Substitutions in a minibinder against a Burkholderiales c-type cytochrome

The target is a c-type cytochrome from Burkholderiales, or possibly one domain of it.

Target sequence: MPVLVGACSGSSEWDGLPPPDLRQMGLYQRSCVHCHEVPGSGAPQRGDRAAWSALERQGLDALVRSVREGKGAMPSRGWCPECSDADFSALITHMRKAQP

Starting binder sequence: QKKYGYSLKEMKRSIKKVLRKFKKNFKKNGLSLKKLRKLKRKIFLNLAEAFGDYFSDEELKEIEKVIKEQ

The two are predicted to dock like this:
């Protein structure tokens, strides 16, 4: 079972990030999905590598700050009053990955 | 208090920003008004669940009204 994707050459700050756990996926389903899983919303869609590739150039810390503080039409904390910065990091990791 | 949740004013403002963006992009992408109405309902139900302890029933009705008016 090739579960260790990190066996490939080259790595970045994004490759080793943990996926969200069940609690974090629950937070995602009550908050982020309203924009990030609605085609045509104007938000970067989950699994859209072109959109997320451009965002990743800002760095993870900057993306977490954008979620925490809000940016443009994205509401502060993504309408997730109980999400921590670590939760935001895990949810960004979820949304940036290509869809199988 | 504002740092960890939303005042009613901030919530209304964020809803208006989100839904204004949705309407602009739905026109551009050809998505139906039926899908927008369905999305608005899901948004309200989830906000009521997530913020039910932060807002009174009267305030949640105001939030629902703002969503419907957008």
């Amino acid at each position: 079972m090739p579960v260790l994707v990190g066996a490939c050459s080259g790595s970045s700050e994004w490759d080793g990030l943990p996926p969200p756990d069940l609690r974090q996926m629950g937070l995602y389903q009550r908050s982020c999905v309203h924009c990030h899983e609605v085609p045509g919303s104007g938000a970067p869609q989950r699994g859209d590598r072109a959109a997320w590739s451009a965002l990743e150039r800002q760095g993870l810390d900057a993306l977490v700050r954008s979620v925490r503080e809000g940016k443009g039409a994205m509401p502060s904390r993504g309408w997730c009053p109980e999400c921590s910065d670590a939760d935001f990091s895990a949810l960004i990791t979820h949304m940036r990955k290509a869809q199988p | 208090q504002k740092k960890y949740g939303y005042s009613l004013k901030e919530m209304k403002r964020s809803i208006k920003k989100v839904l204004r963006k949705f309407k602009k992009n739905f026109k551009k992408n050809g998505l139906s008004l039926k899908k927008l109405r369905k999305l608005k309902r899901k948004i309200f139900l989830n906000l009521a669940e997530a913020f039910g302890d932060y807002f009174s029933d009267e305030e949640l009705k105001e939030i629902e009204k703002v969503i419907k008016e957008q």

All structures and outcomes here are predicted by a structural model, and none has been verified by experiment.

The first design, F26L/L31H, is inferior by the score to the starting binder, which remains the parent. The binder's Phe26, in helix 1, rests against target Val38 and Gly40, and its loop residue Leu31 also meets Gly40. The variant cannot be placed reliably on the target. Reduced nonpolar cover of this loop may be responsible, but neither substitution can be singled out.

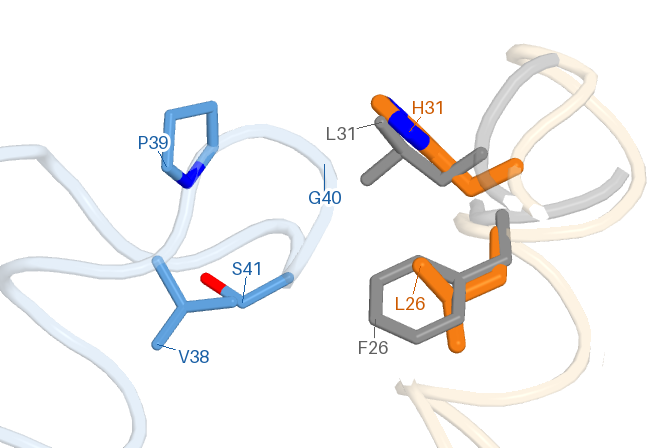
F26L/L31H near target Val38 to Ser41, with old side chains in gray, new ones in orange and target residues in blue. Throughout, dashed lines are the polar contacts of just the one model drawn; the text counts only contacts that most of the models share.

K3L/N46D is about level with the parent and is not kept. In the binder's opening loop, Leu3 reaches target Pro81, where Lys3 has no lasting contact. In helix 2, Asp46 does what Asn46 does, lying against target Arg30 and His34 and hydrogen-bonding to the histidine.

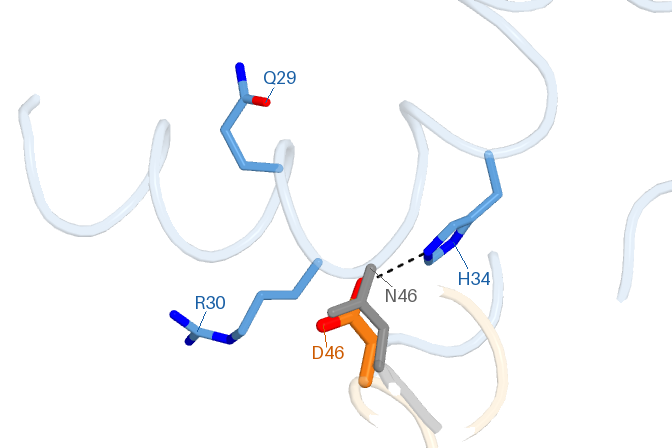
N46D beside target Gln29, Arg30 and His34.

K21F is superior by the score and becomes the parent. Both side chains at this helix 1 position contact target Gly42 and Ala73, but a flat, nonpolar ring probably covers such small residues better than a flexible, charged lysine. Nearby, binder Asn25 gains contact with target Gly42 and binder Phe26 with Ser41, while binder Asn29 forms a hydrogen bond to the Gly40 backbone.

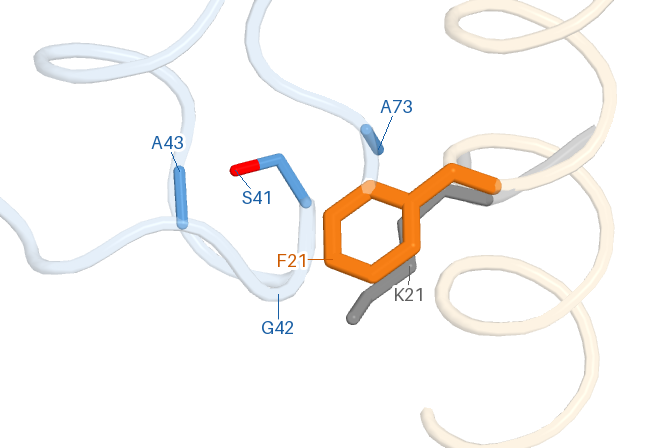
K21F with target Ser41, Gly42, Ala43 and Ala73.

R37K leaves the score essentially unchanged, and the parent stays. Neither arginine nor lysine at this helix 2 position holds a contact with the target, and the positive charge is preserved.

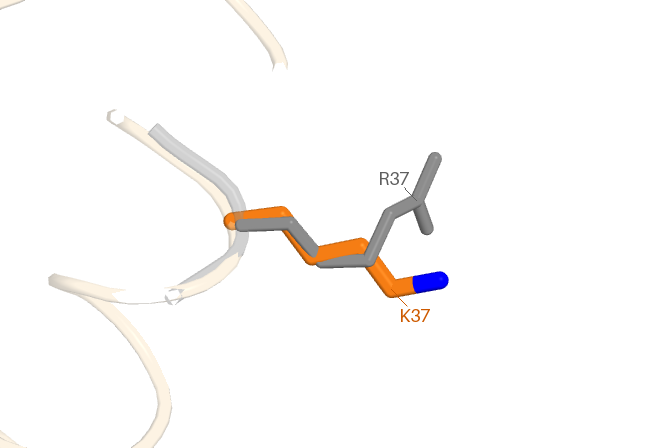
R37K, with no target residue near enough to draw.

By the score, Y6L/N25H is inferior. The binder's loop residue Tyr6 hydrogen-bonds to the backbone and side chain of target Ser76 and leans on Trp79. Leucine, lacking the hydroxyl and ring, only grazes Ser76. In helix 1, His25 stays against target Ser41 and Gly42 but loses the asparagine's hydrogen bond to the Ser41 backbone. Either loss could matter.

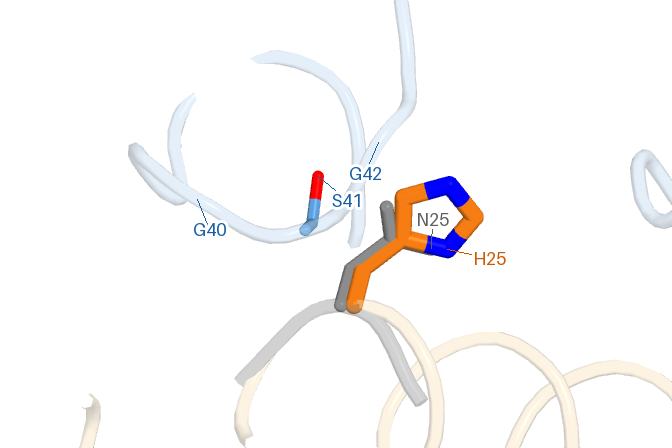
N25H beside target Gly40, Ser41 and Gly42.

V18T/F22L is superior, and both helix 1 substitutions are carried forward. Binder Val18 contacts target Pro75 and Trp79. The similarly sized threonine keeps Trp79 and exchanges Pro75 for a hydrogen bond to the target's Ala73 backbone. Binder Leu22 meets target Cys35 and Ser41 just as phenylalanine does. The new bond is a plausible benefit, although it is not isolated and other contacts shift, including loss of the bond from binder Asn25 to Ser41.

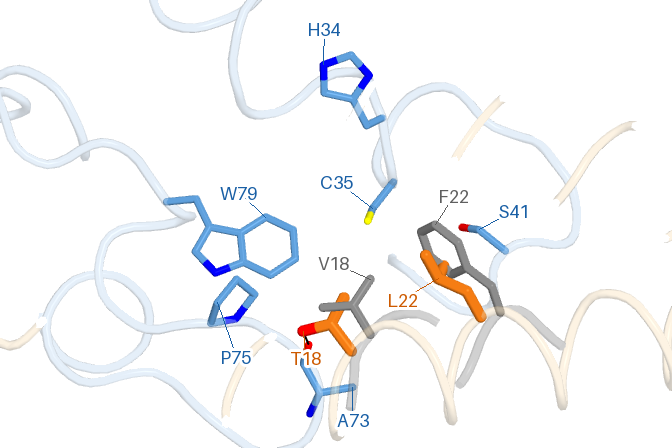
V18T/F22L among target Cys35, Ser41, Ala73, Pro75 and Trp79.

I15W/T18M is inferior to this new parent. In helix 1, Trp15 makes fuller contact with target Trp79 than Ile15 does, but Met18 cannot supply the threonine's bond to target Ala73. Binder Ser14 also loses its hydrogen bond to Trp79, suggesting that the added bulk disturbs the fit around that ring.

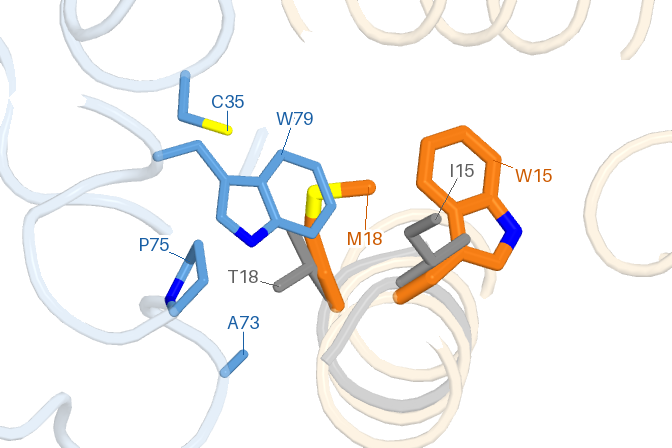
I15W/T18M with target Cys35, Ala73, Pro75 and Trp79.

N25Y/I43T is far inferior by the score. In the parent, Asn25 lies against target Ser41 and Gly42, while Ile43 in helix 2 spans target His34 and Trp79. The variant has no dependable modelled position, so its contacts are unknown. Tyrosine may crowd the target loop, or threonine may be too small and polar to replace isoleucine.

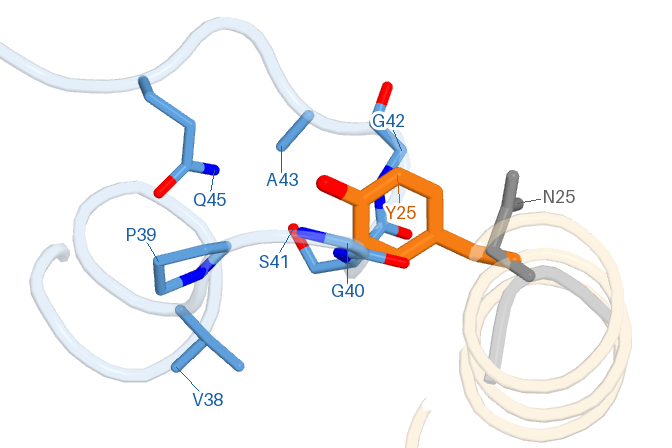
N25Y overlaid on the parent's pose, near target Val38 to Ala43.

M11D alone is also far inferior. Binder Met11, in helix 1, presses against target Trp79, whereas aspartate makes no persistent contact. The hydrogen bond from binder Ser14 to Trp79 disappears, as do contacts from binder Glu49 and Ala50 to target Arg30. A short, charged side chain appears to be a poor replacement for nonpolar cover of the tryptophan.

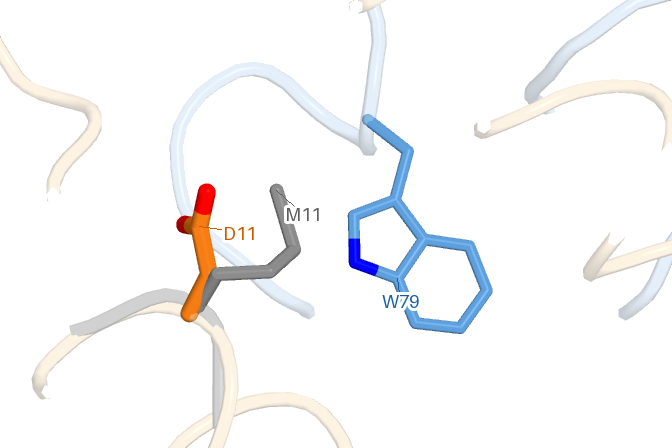
M11D next to target Trp79.

N46D, now on its own, is superior by the score and is kept. In this parent, Asn46 contacts and hydrogen-bonds to target Arg30. Aspartate stays against Arg30 but bonds to target His34, and binder Lys42 and Asn25 gain bonds to the target backbone at Gln29 and Ser41, respectively. Negative charge plausibly suits the neighboring arginine. The earlier tie may reflect the accompanying K3L, or a parent that already had the His34 bond.

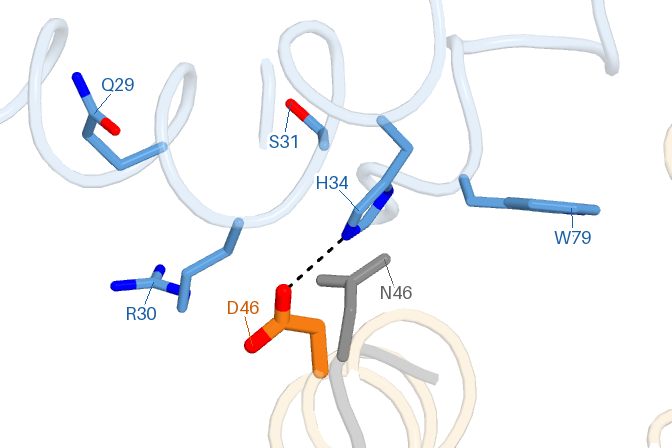
N46D among target Gln29, Arg30, Ser31, His34 and Trp79.

Y6V/L39N is inferior to the parent. Binder Val6 gives up the tyrosine's hydrogen bonds to target Ser76, although binder Tyr4 picks up a bond there. In helix 2, Leu39 sits against target His34 and Val38, which the polar Asn39 only brushes. Both substitutions remove contact, so the cost cannot be assigned to either.

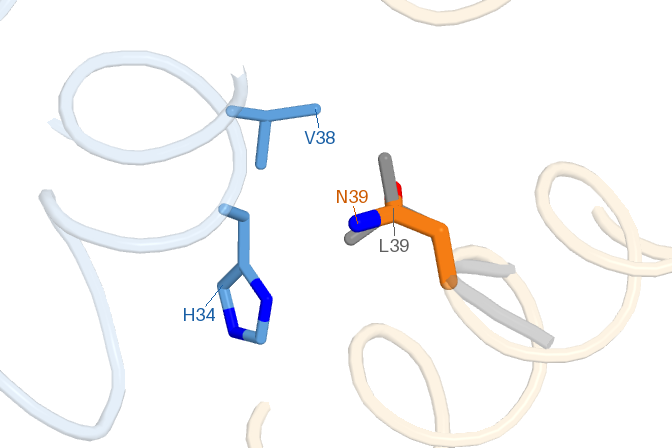
L39N facing target His34 and Val38.

The helix 2 pair E49I/Y54F is superior by the score and becomes the parent. Binder position 49 only skims target Arg30 before and after, and either ring at position 54 rests on target Pro81. Both substitutions make the binder less polar, but the contacts do not explain the gain.

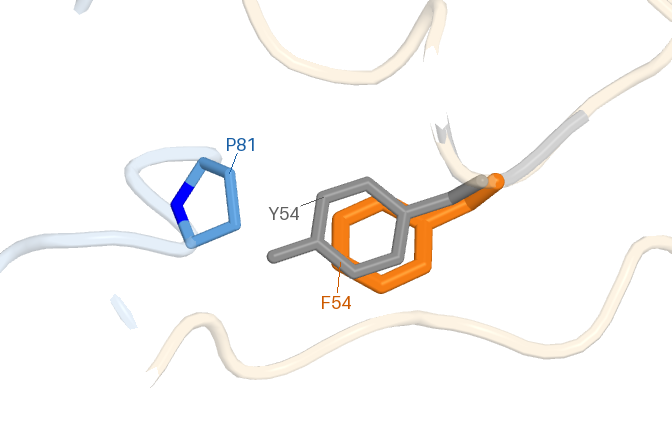
Y54F beside target Pro81.

K3Y/I43E is far inferior. The parent's Lys3 contacts target Glu82, and its Ile43 contacts target His34 and Trp79, but the model finds no trustworthy arrangement for the variant. A carboxylate beside those rings is probably costly. This echoes the design containing I43T, though neither tests position 43 alone.

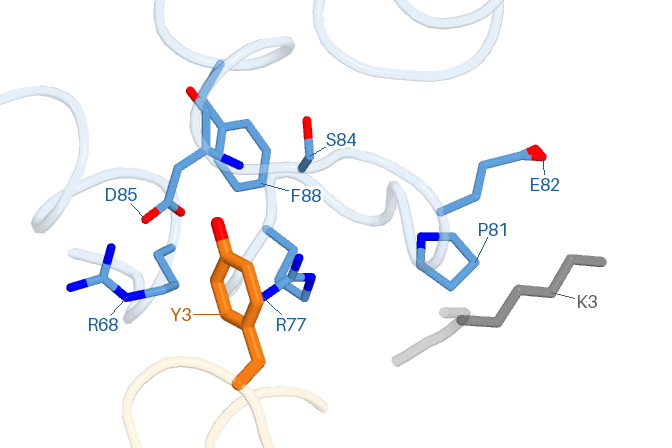
K3Y overlaid on the parent's pose, near target Arg77, Pro81 and Glu82.

K3I/D46H is inferior by the score. Binder residue 3 moves from target Glu82 to Pro81. Binder His46 bonds to the backbones of target Arg30 and Trp79 but leaves His34, and the bonds from binder Asn25 and Lys42 lapse. The new hydrogen bonds apparently do not make up for what is lost.

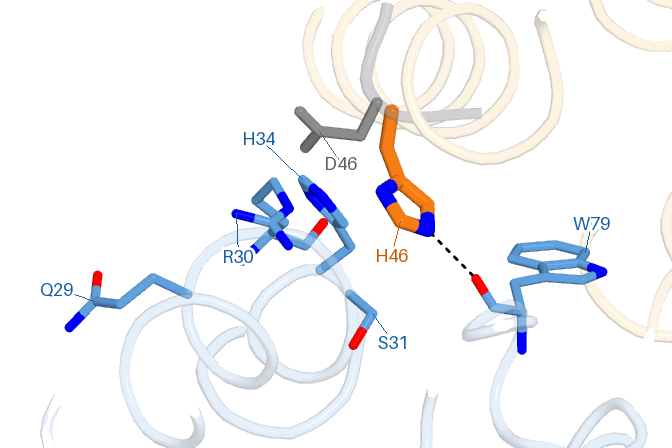
D46H with target Arg30, Ser31, His34 and Trp79.

L39Q/D46Y is far inferior to the parent. Binder Gln39 retains the leucine's contact with target Val38 and bonds to the His34 backbone. Binder Tyr46 spreads across target Arg30, Ser31, His34 and Trp79, bonding to the Trp79 backbone. Yet the aspartate's bond to His34 is gone, along with those from binder Asn25 and Lys42, so broader contact may count for less than the original polar arrangement.

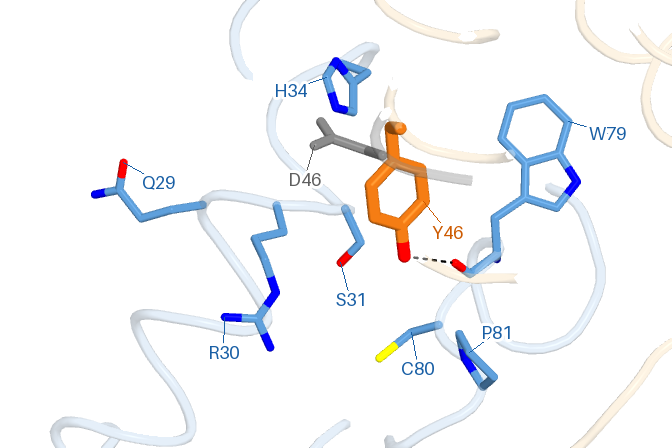
D46Y among target Arg30, Ser31, His34, Trp79 and Pro81.

By the score, K42V/F51I is far inferior too. In helix 2, Lys42 bonds to the target's Gln29 backbone and lies along His34, while the shorter valine scarcely reaches His34. Binder Ile51 keeps the phenylalanine's contact with target Pro81 but loses Trp79. Shorter reach at either site could account for the drop.

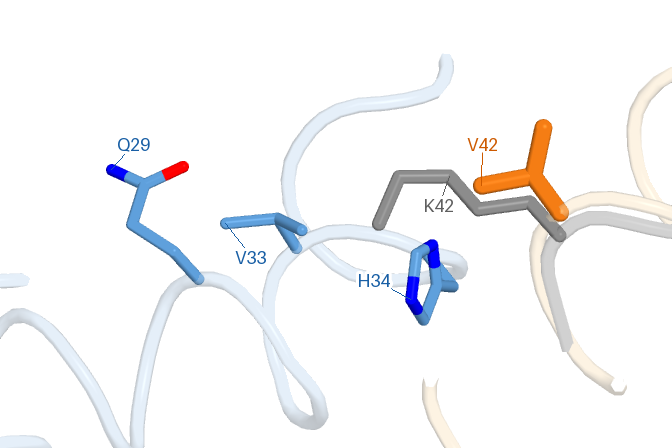
K42V near target Gln29, Val33 and His34.

S14E/D46Q is likewise far inferior. Binder Glu14 hydrogen-bonds to target Trp79 as serine does, and adds contact with Pro75 and bonds to Ser76. Binder Gln46 remains against target Arg30 and His34 but lacks the aspartate's charge and hydrogen bond, and the bonds from binder Asn25 and Lys42 again vanish. The cost may lie there, or in confining a charged glutamate at the interface.

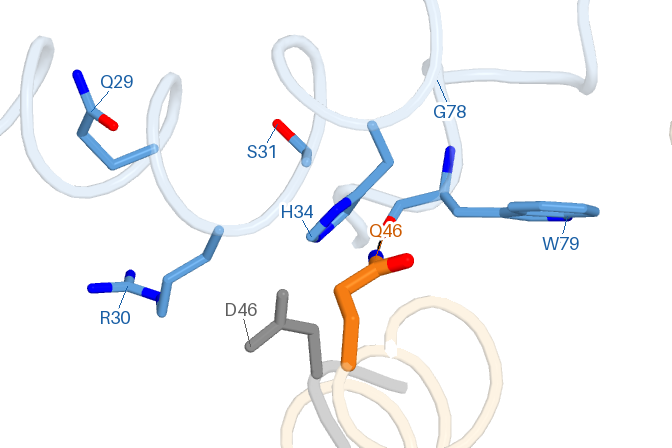
D46Q with target Gln29, Arg30, His34 and Trp79.

S14M/L22T is far inferior by the score. Binder Met14 touches target Pro75 and forfeits the serine's bond to Trp79. Binder Thr22 keeps target Ser41 but falls short of Cys35, which both leucine and phenylalanine can reach. Either loss may contribute, and binder Lys42 also loses its bond to target Gln29.

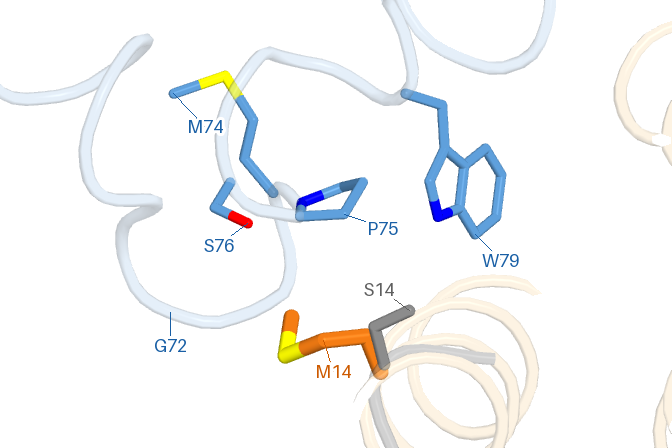
S14M near target Pro75, Ser76 and Trp79.

K9E/L31K roughly ties with the parent and is not adopted. Position 9 in helix 1 has no stable target contact with either charge. In the binder's loop, Lys31 meets target Gly40 as leucine does, perhaps through the nonpolar part of its side chain.

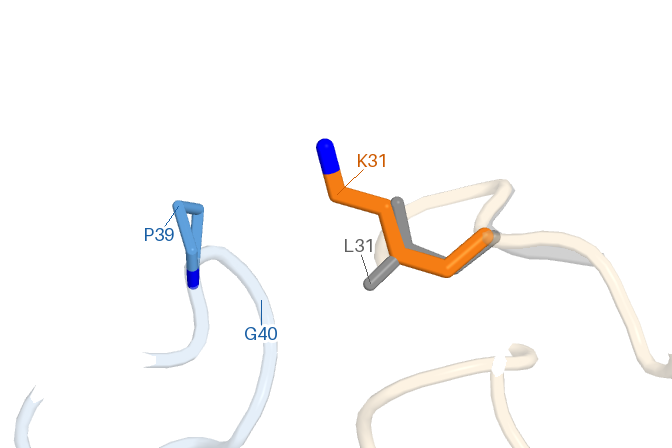
L31K beside target Pro39 and Gly40.

The best design carries V18T/K21F/F22L/N46D/E49I/Y54F. It is far superior to the starting binder by the score, and its interface is predicted with confidence.

Final sequence: QKKYGYSLKEMKRSIKKTLRFLKKNFKKNGLSLKKLRKLKRKIFLDLAIAFGDFFSDEELKEIEKVIKEQ

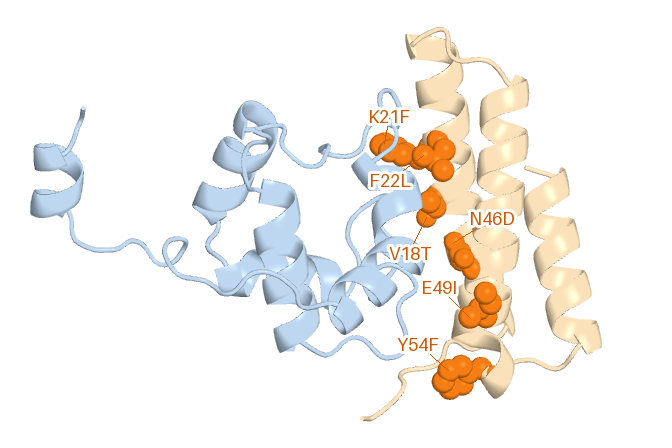
The whole final complex, with the target in pale blue, the binder in pale orange and side chains that differ from the start as orange spheres.

The predictions favor a binder that surrounds target Trp79 with nonpolar side chains, here Met11, Ile43, Leu47 and Phe51, with Phe51 and Phe54 covering target Pro81. Hydroxyl groups suit the edge of this patch: binder Tyr6 bonds to target Ser76, Ser14 to Trp79, and Thr18 to the Ala73 backbone. Further along helix 1, they favor an aromatic ring at 21 over target Gly42 and Ala73, a nonpolar residue at 22 that reaches target Cys35, and Asn25 and Phe26 along the target's Val38 to Gly42 loop. Around target His34, they favor binder Leu39, a long Lys42 and a compact, acidic Asp46.

Single substitutions give the clearest support to Met11, Phe21 and Asp46, while the other preferences rest on paired substitutions or contacts alone. Binder positions 9, 31 and 37 tolerate the charged residues tried. The predictions argue against polar replacements at 11, 39 or 43, removing the rings at 6 or 51, and enlarging 14, 18 or 46, even when the larger side chain makes new contacts.